Client: The target is a bacterial single-stranded DNA-binding protein, with this sequence: MPMRTKESLWGFFASDPQLSFNEDGEARMFAWIGQEQFERNPDGSFTQGETKFYPFKMFRRSAEHAYEKFARGDNFVASGHVQKFSYTKNGETVSGEEFIATHIGPDAARTSYAVDRGRSRSQQVESAPIEAPDPTLPQQPSPRPMTL

The starting design is an antibody Fv: VH: QVQLQQSDAELVKPGASVKISCKASGYTFTTYTMHWVKQKPEQGLEWIGYIKFGSGNTKYNEKFKGKATLTADKSSSTAYMQLNSLTSEDSAVYFCKMRPPGYWGQGTTLTVSS VL: DIVMTQSQKFMSTSLGNRVSVTCKASQNIFNLLAWFQQKPGQSPKTLIYSATNRFSGVPDRFTGSGSGTDFTLTINNVQSEDLAEYFCQQTFQPPYTFGGGTKLEIK

The two are predicted to dock like this:
Amino acid sequence: MPMRTKESLWGFFASDPQLSFNEDGEARMFAWIGQEQFERNPDGSFTQGETKFYPFKMFRRSAEHAYEKFARGDNFVASGHVQKFSYTKNGETVSGEEFIATHIGPDAARTSYAVDRGRSRSQQVESAPIEAPDPTLPQQPSPRPMTL
Amino acid sequence: QVQLQQSDAELVKPGASVKISCKASGYTFTTYTMHWVKQKPEQGLEWIGYIKFGSGNTKYNEKFKGKATLTADKSSSTAYMQLNSLTSEDSAVYFCKMRPPGYWGQGTTLTVSS
Amino acid sequence: DIVMTQSQKFMSTSLGNRVSVTCKASQNIFNLLAWFQQKPGQSPKTLIYSATNRFSGVPDRFTGSGSGTDFTLTINNVQSEDLAEYFCQQTFQPPYTFGGGTKLEIK
Repeated sequence: MPMRTKESLWGFFASDPQLSFNEDGEARMFAWIGQEQFERNPDGSFTQGETKFYPFKMFRRSAEHAYEKFARGDNFVASGHVQKFSYTKNGETVSGEEFIATHIGPDAARTSYAVDRGRSRSQQVESAPIEAPDPTLPQQPSPRPMTL
Repeated sequence: QVQLQQSDAELVKPGASVKISCKASGYTFTTYTMHWVKQKPEQGLEWIGYIKFGSGNTKYNEKFKGKATLTADKSSSTAYMQLNSLTSEDSAVYFCKMRPPGYWGQGTTLTVSS
Repeated sequence: DIVMTQSQKFMSTSLGNRVSVTCKASQNIFNLLAWFQQKPGQSPKTLIYSATNRFSGVPDRFTGSGSGTDFTLTINNVQSEDLAEYFCQQTFQPPYTFGGGTKLEIK
């Protein structure tokens, strides 16, 4: 079975997330995100270019969670897809890109944060550990997976 | 219909503290942010800060750090703003505002008078 | 802090006219601007969010336009109940600052 993959996006929130709900009560989150650009100079060095800004959207429960946990300035990594759009306004073509994300987390290399592991997570440590299969060994009957 | 009911007007002496409440009702969404806004007739509207009901996370306008403290009680759907060390400059009407969607409370008038 | 400027403090118009209230941001705020209406003795009411989106229950004679730094609230076919003060607010970054307001009078 192939791995499930999506496009990834990383950058920073240029605005606070904005939350709204449609007529069916489903959440929608919108934000502007930014990506720093770097341009290669002829001598091999890099110069910081103009930051590019894009619309960023999430829906349903993931939108609610992101709205609660992220703010302007936060660095993130998200999984989803790029959606290109184009339309005509007053005889001119208007086009752009937006990112539709289903998963988001803090960019660990750029973020200081603490994970709240609480009582529920402590109780989960008492359950079965998870261990990745070794592809070079014969499969054994059902040992529980173990993790770090 | 979403409604935000704020506590009654307050008349207090300088140096006192006050706690203004904002109770939300009539909504069906799972999370929101409560904002607080100060209005003086000559100075217009000032954003004080917000509290996110889901996480309890707060953000303050630097002008109001140390002056205002925002809290929330999820079980009663009530947000609170405490104002400390009151002076005549704190006399104003204070509003809560829920986002989403964008409803405002009726306002609480605070008068600080010696 | 982002300064929001409403250069027109007072405006006067007649029933049925079209009026435009302007708001200028001291820096790019994209489309993250809201408009509010406050009638005498009342709390504000949200009219427009994200520069162009009408809030629930707002008549379609109210329209918002603009992006970047220059924003406009247009009231078509002005009605007597439109007697109010109008404020903009940027929702781009804290502190979420307001414009100074524009009082609309109806002759």

How does it sit?

Consultant: Every structure and outcome here is computed, with no binding measurements behind it. Numbering runs sequentially along each chain. The VH loops cover the target's L19 and F21 and a helix bearing E64, Y67 and E68. VL CDR-L1 rests against the target's W32 and F53, while CDR-L3 reaches its S15, D16, Q18 and R72.

Client: Would F to P at position 53 of VH compromise the binder's hold?

Consultant: Yes, severely, by the prediction. This CDR-H2 phenylalanine only grazes target E68, yet the proline variant has no reliable pose. Proline may distort the loop, whose K52, G54 and S55 all bond to the target.

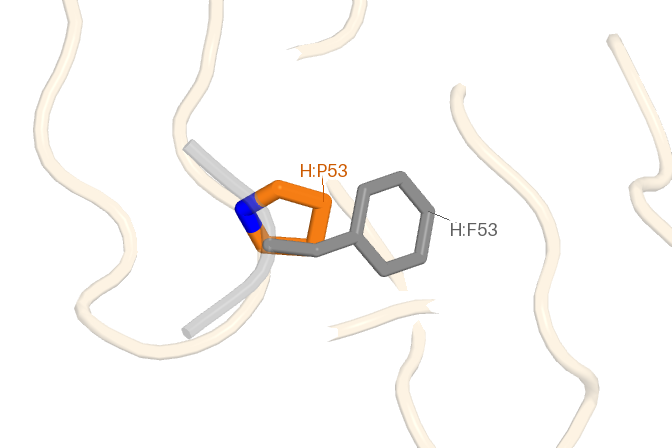
VH F to P at position 53, overlaid on the earlier pose, with the old side chain gray, the new one orange and no target residue near enough to appear in blue. Only one of the repeated predictions is pictured each time, with dashes for its possible hydrogen bonds; the text follows the consensus of the predictions, so the two can differ.

Client: After Y to G at position 32 of VH and Y to W at position 96 of VL, how well does it bind?

Consultant: Probably less well. VH position 32 has only glancing contacts either way. VL Y96 hydrogen-bonds to target D16, whereas tryptophan just lies against it, and VH F29 also loses target F21. The missing bond or a looser CDR-H1 could be responsible.

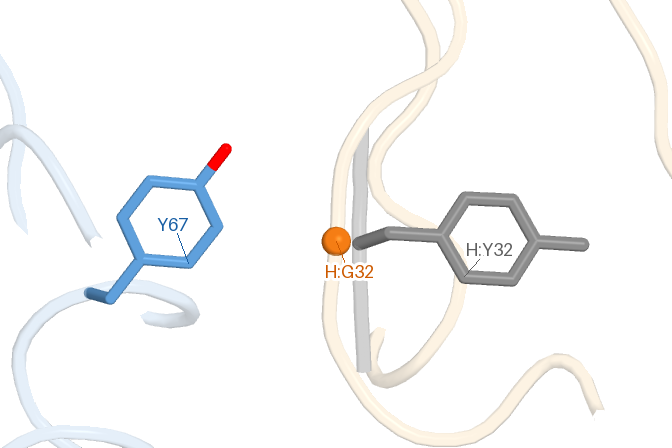
VH Y to G at position 32, with target Y67.

Client: Suppose VL takes F to L at position 30. What happens to binding?

Consultant: It is predicted to decrease. The CDR-L1 phenylalanine contacts both W32 and F53 of the target, while leucine reaches only W32. A broad ring plausibly fits this aromatic patch better.

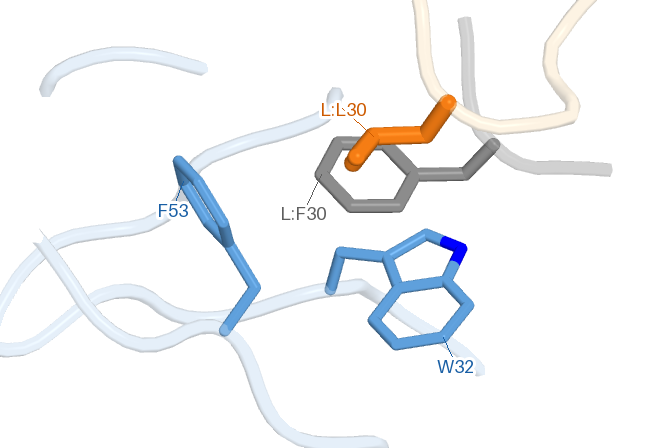
VL F to L at position 30, with target W32 and F53.

Client: Is N to L at position 31 of VL beneficial, detrimental or neutral?

Consultant: Detrimental, in the model. The asparagine hydrogen-bonds to target W32. Leucine is similar in size but has no polar group, and it finds no lasting contact to replace that bond.

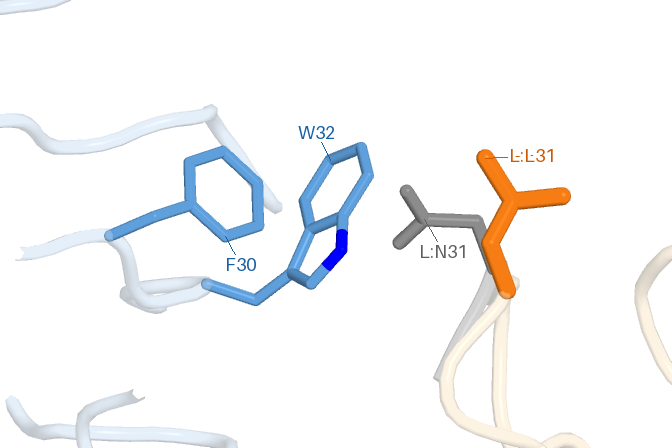
VL N to L at position 31, with target F30 and W32.

Client: Would R to D at position 99 of VH weaken the hold?

Consultant: Unlikely; the hold probably tightens, making this the best design so far. The CDR-H3 arginine's hydrogen bond to target Q18 goes, but the backbone bond to target Y67 stays. VH F29 gains target G25, and VH T31 gains target L19 while switching its hydrogen bond from E68 to E64. Perhaps the shorter side chain lets CDR-H1 settle differently.

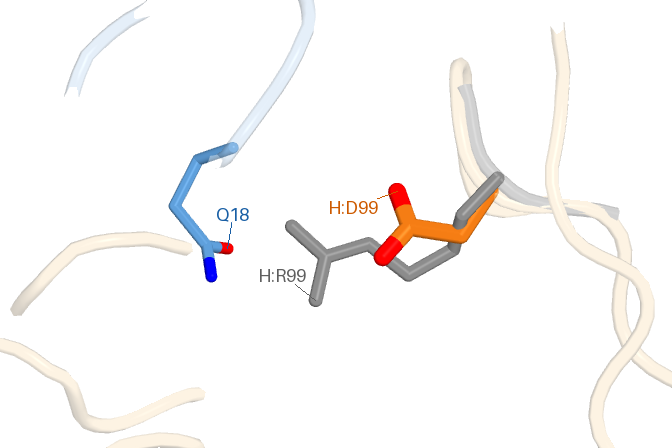
VH R to D at position 99, with target Q18.

Client: How does it bind after Y to W at position 27 of VH and Y to N at position 96 of VL?

Consultant: Probably about as well, so neither is kept. Tryptophan rests on target F21, which the tyrosine only brushed. Asparagine loses the bond to target D16, though VL F92 gains a backbone bond there. Gains and losses may cancel.

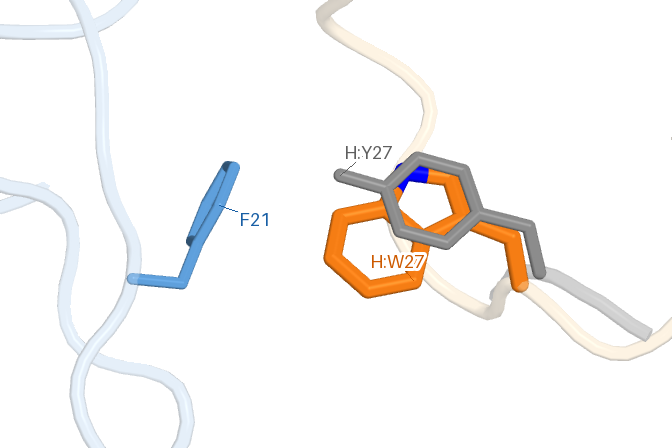
VH Y to W at position 27, with target F21.

Client: What happens if I introduce P to R at position 100 of VH?

Consultant: Predicted binding drops sharply. This CDR-H3 proline nestles against target L19 and F21. Arginine keeps only F21, and VH T31 loses L19 too. A long, charged side chain seems ill suited to that hydrophobic surface.

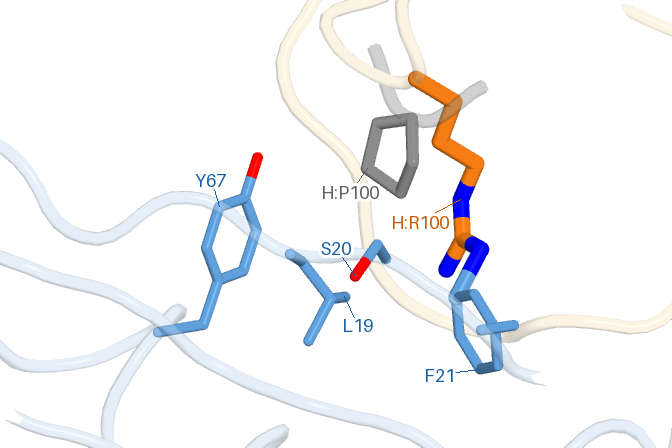
VH P to R at position 100, with target L19, S20, F21 and Y67.

Client: Which label fits F to K at position 29 of VH?

Consultant: Beneficial, as predicted, and it becomes the best design so far. The phenylalanine touches target F21 and G25. Lysine still lies along F21 and adds a hydrogen bond to the G25 backbone, so its carbon chain and polar tip may both be useful. VH K59 also forms a salt bridge with target D16.

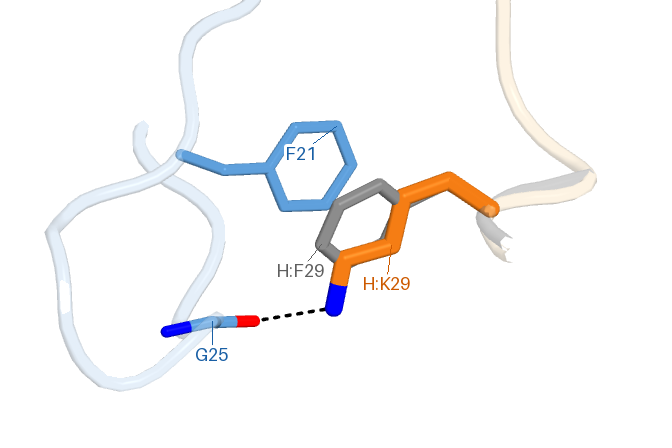
VH F to K at position 29, with target F21 and G25.

Client: Would K to W at position 29 of VH, with N to L at position 31 of VL, compromise the hold?

Consultant: Very likely, and badly. Tryptophan keeps target F21 but loses the G25 bond, and leucine again gives up the bond to target W32. The VH K59 salt bridge also goes. The leucine was unfavorable alone, so the tryptophan's share is uncertain.

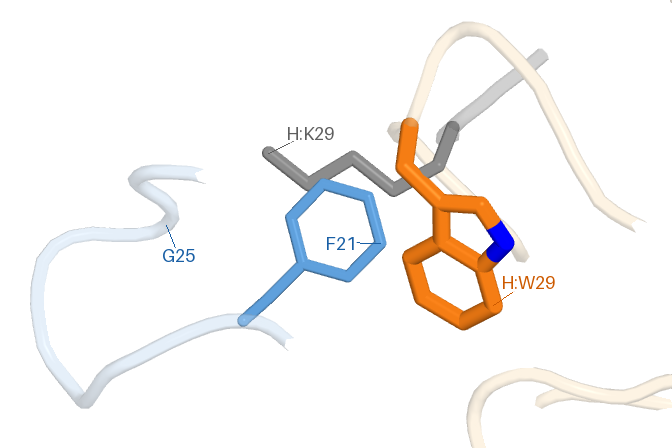
VH K to W at position 29, with target F21 and G25.

Client: How well does it bind after Q to M at position 93 of VL?

Consultant: Probably much as before, so glutamine stays. Methionine still leans on target R72 but drops the hydrogen bond to it, and the VH K59 salt bridge disappears. Neither bond seems essential, although a new contact between VL L32 and target Q18 may compensate.

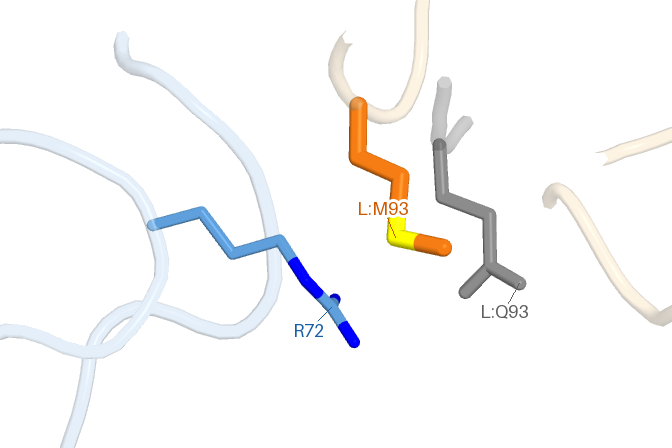
VL Q to M at position 93, with target R72.

Client: Say VH takes P to E at position 100. What does binding do?

Consultant: It falls steeply in the prediction. Where proline sits against target L19 and F21, glutamate merely skims Q18 and L19. With arginine also faring poorly, the problem is probably lost hydrophobic fit, whatever the sign of the charge.

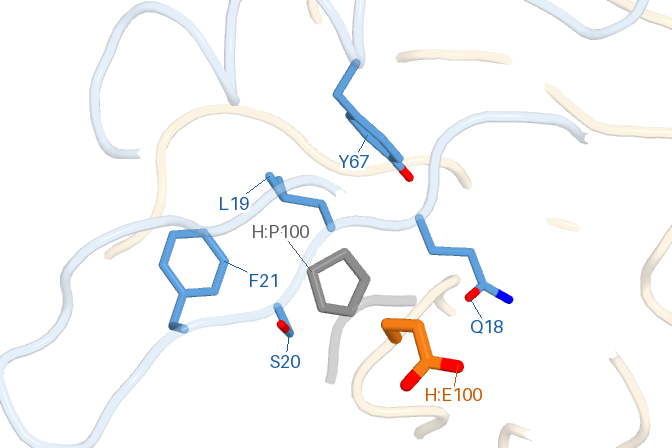
VH P to E at position 100, with target Q18, L19, S20, F21 and Y67.

Client: How would you label Y to K at position 27 and P to G at position 100, both in VH?

Consultant: Predicted detrimental. Lysine loses the tyrosine's faint touch on target F21. Glycine leaves F21 and hardly reaches target L19, and VH T31 loses target L19 and E64. Removing the proline is a plausible cause, but this trial cannot separate the mutations.

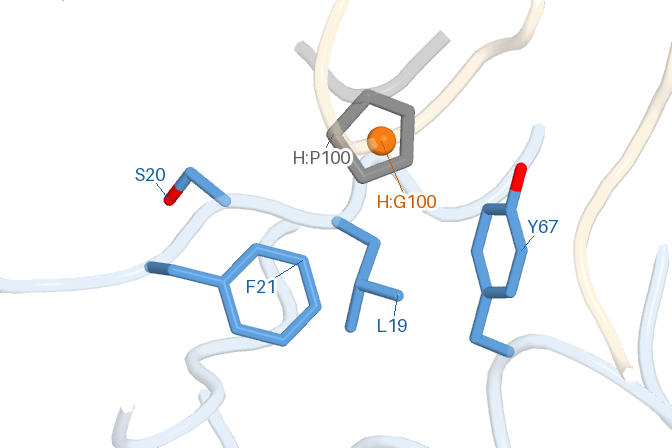
VH P to G at position 100, with target L19, S20, F21 and Y67.

Client: Would L to V at position 32 and F to S at position 92, both in VL, loosen the hold?

Consultant: Unlikely; it probably tightens, and this is now the best design so far. Valine contacts target Q18 where leucine contacted W32. Serine trades the phenylalanine's contacts with target A14 and S15 for a backbone-to-backbone bond with D16, and VL F30 picks up A14. Smaller side chains may let these loops sit closer, though neither earns the credit alone. The gain comes despite losing the VH K59 salt bridge.

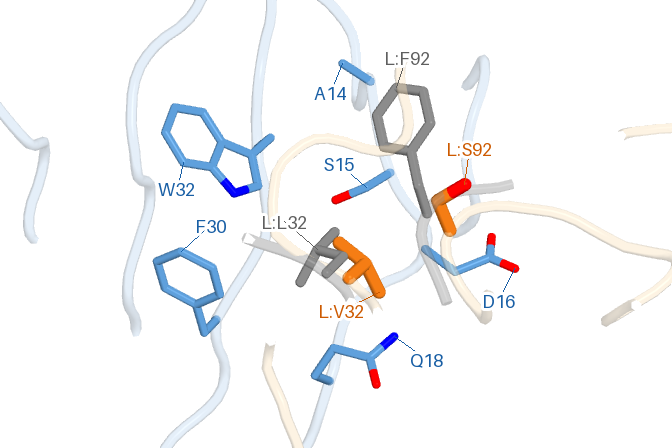
VL L to V at position 32 and F to S at position 92, with target A14, S15, D16, Q18, F30 and W32.

Client: After F to I at position 30 of VL, how well does it bind?

Consultant: Probably far less well. Isoleucine retains target W32 and F53 but loses A14, while VL V32 and T91 both let go of target Q18. A branched side chain apparently cannot stand in for the flat ring.

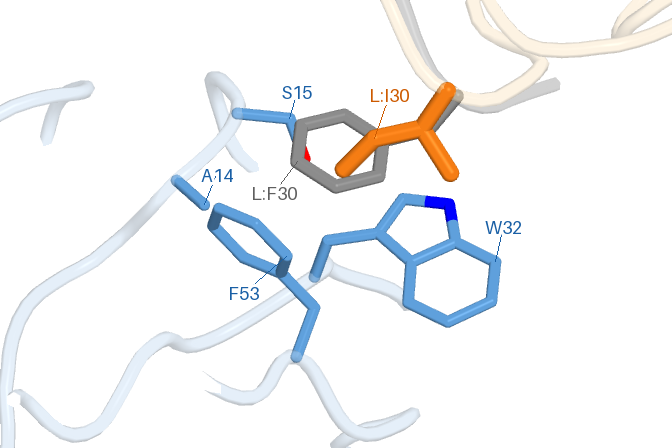
VL F to I at position 30, with target A14, S15, W32 and F53.

Client: And if I introduce F to K at position 30 of VL?

Consultant: Modelled binding decreases greatly. Lysine also reaches target W32 and F53, but A14 and the same Q18 contacts are lost. Touching the aromatic pair seems insufficient; the ring's shape may help seat the neighboring VL residues.

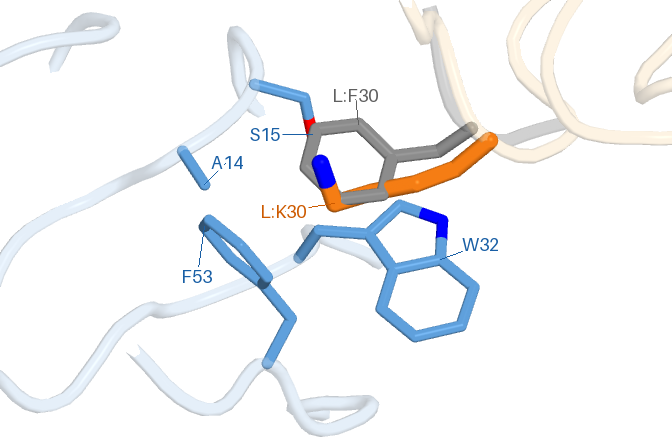
VL F to K at position 30, with target A14, S15, W32 and F53.

Client: Is P to S at position 100 of VH beneficial, detrimental or neutral?

Consultant: Detrimental, by the prediction. Serine keeps target L19 and hydrogen-bonds to the backbone of L19 and S20, but loses F21. The new bonds apparently do not repay the loss of proline's nonpolar contact and rigidity.

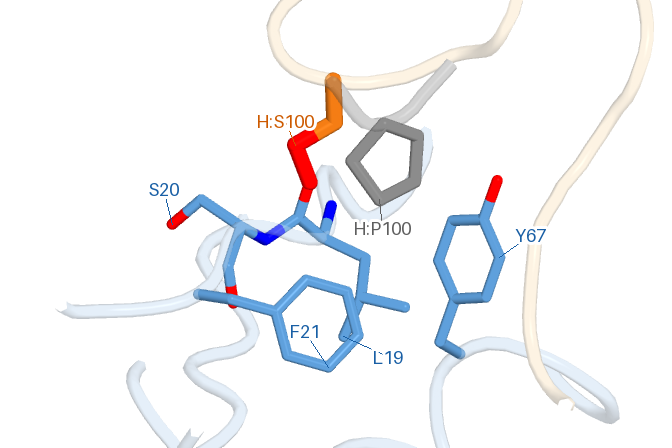
VH P to S at position 100, with target L19, S20, F21 and Y67.

Client: Which design is best overall?

Consultant: The one combining F to K at position 29 and R to D at position 99 in VH with L to V at position 32 and F to S at position 92 in VL. It is predicted to bind far better than the start, with a confidently modelled interface.

Its sequence is: VH: QVQLQQSDAELVKPGASVKISCKASGYTKTTYTMHWVKQKPEQGLEWIGYIKFGSGNTKYNEKFKGKATLTADKSSSTAYMQLNSLTSEDSAVYFCKMDPPGYWGQGTTLTVSS VL: DIVMTQSQKFMSTSLGNRVSVTCKASQNIFNVLAWFQQKPGQSPKTLIYSATNRFSGVPDRFTGSGSGTDFTLTINNVQSEDLAEYFCQQTSQPPYTFGGGTKLEIK

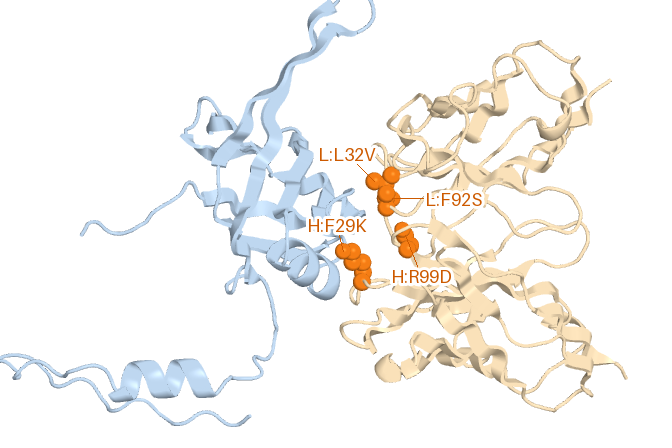
The whole final complex, with the target pale blue, the binder pale orange and side chains that differ from the start as orange spheres.

Client: What does this target want from a binder?

Consultant: The predictions favor a compact, rigid proline at VH 100 against target L19 and F21, and an aromatic ring at VL 30 against target A14, W32 and F53. Beside that ring, VL N31 supplies a hydrogen bond to target W32. They prefer lysine at VH 29, reaching the target's G25 backbone, aspartate over arginine at VH 99, and the smaller VL pair V32 and S92 near target Q18 and D16. VH T31, T33, K52, G54 and S55 contact the target helix, though none is varied here. VL 93 tolerates methionine.

They argue against proline at VH 53, leucine at VL 31, nonaromatic side chains at VL 30, and polar or, especially, charged residues at VH 100.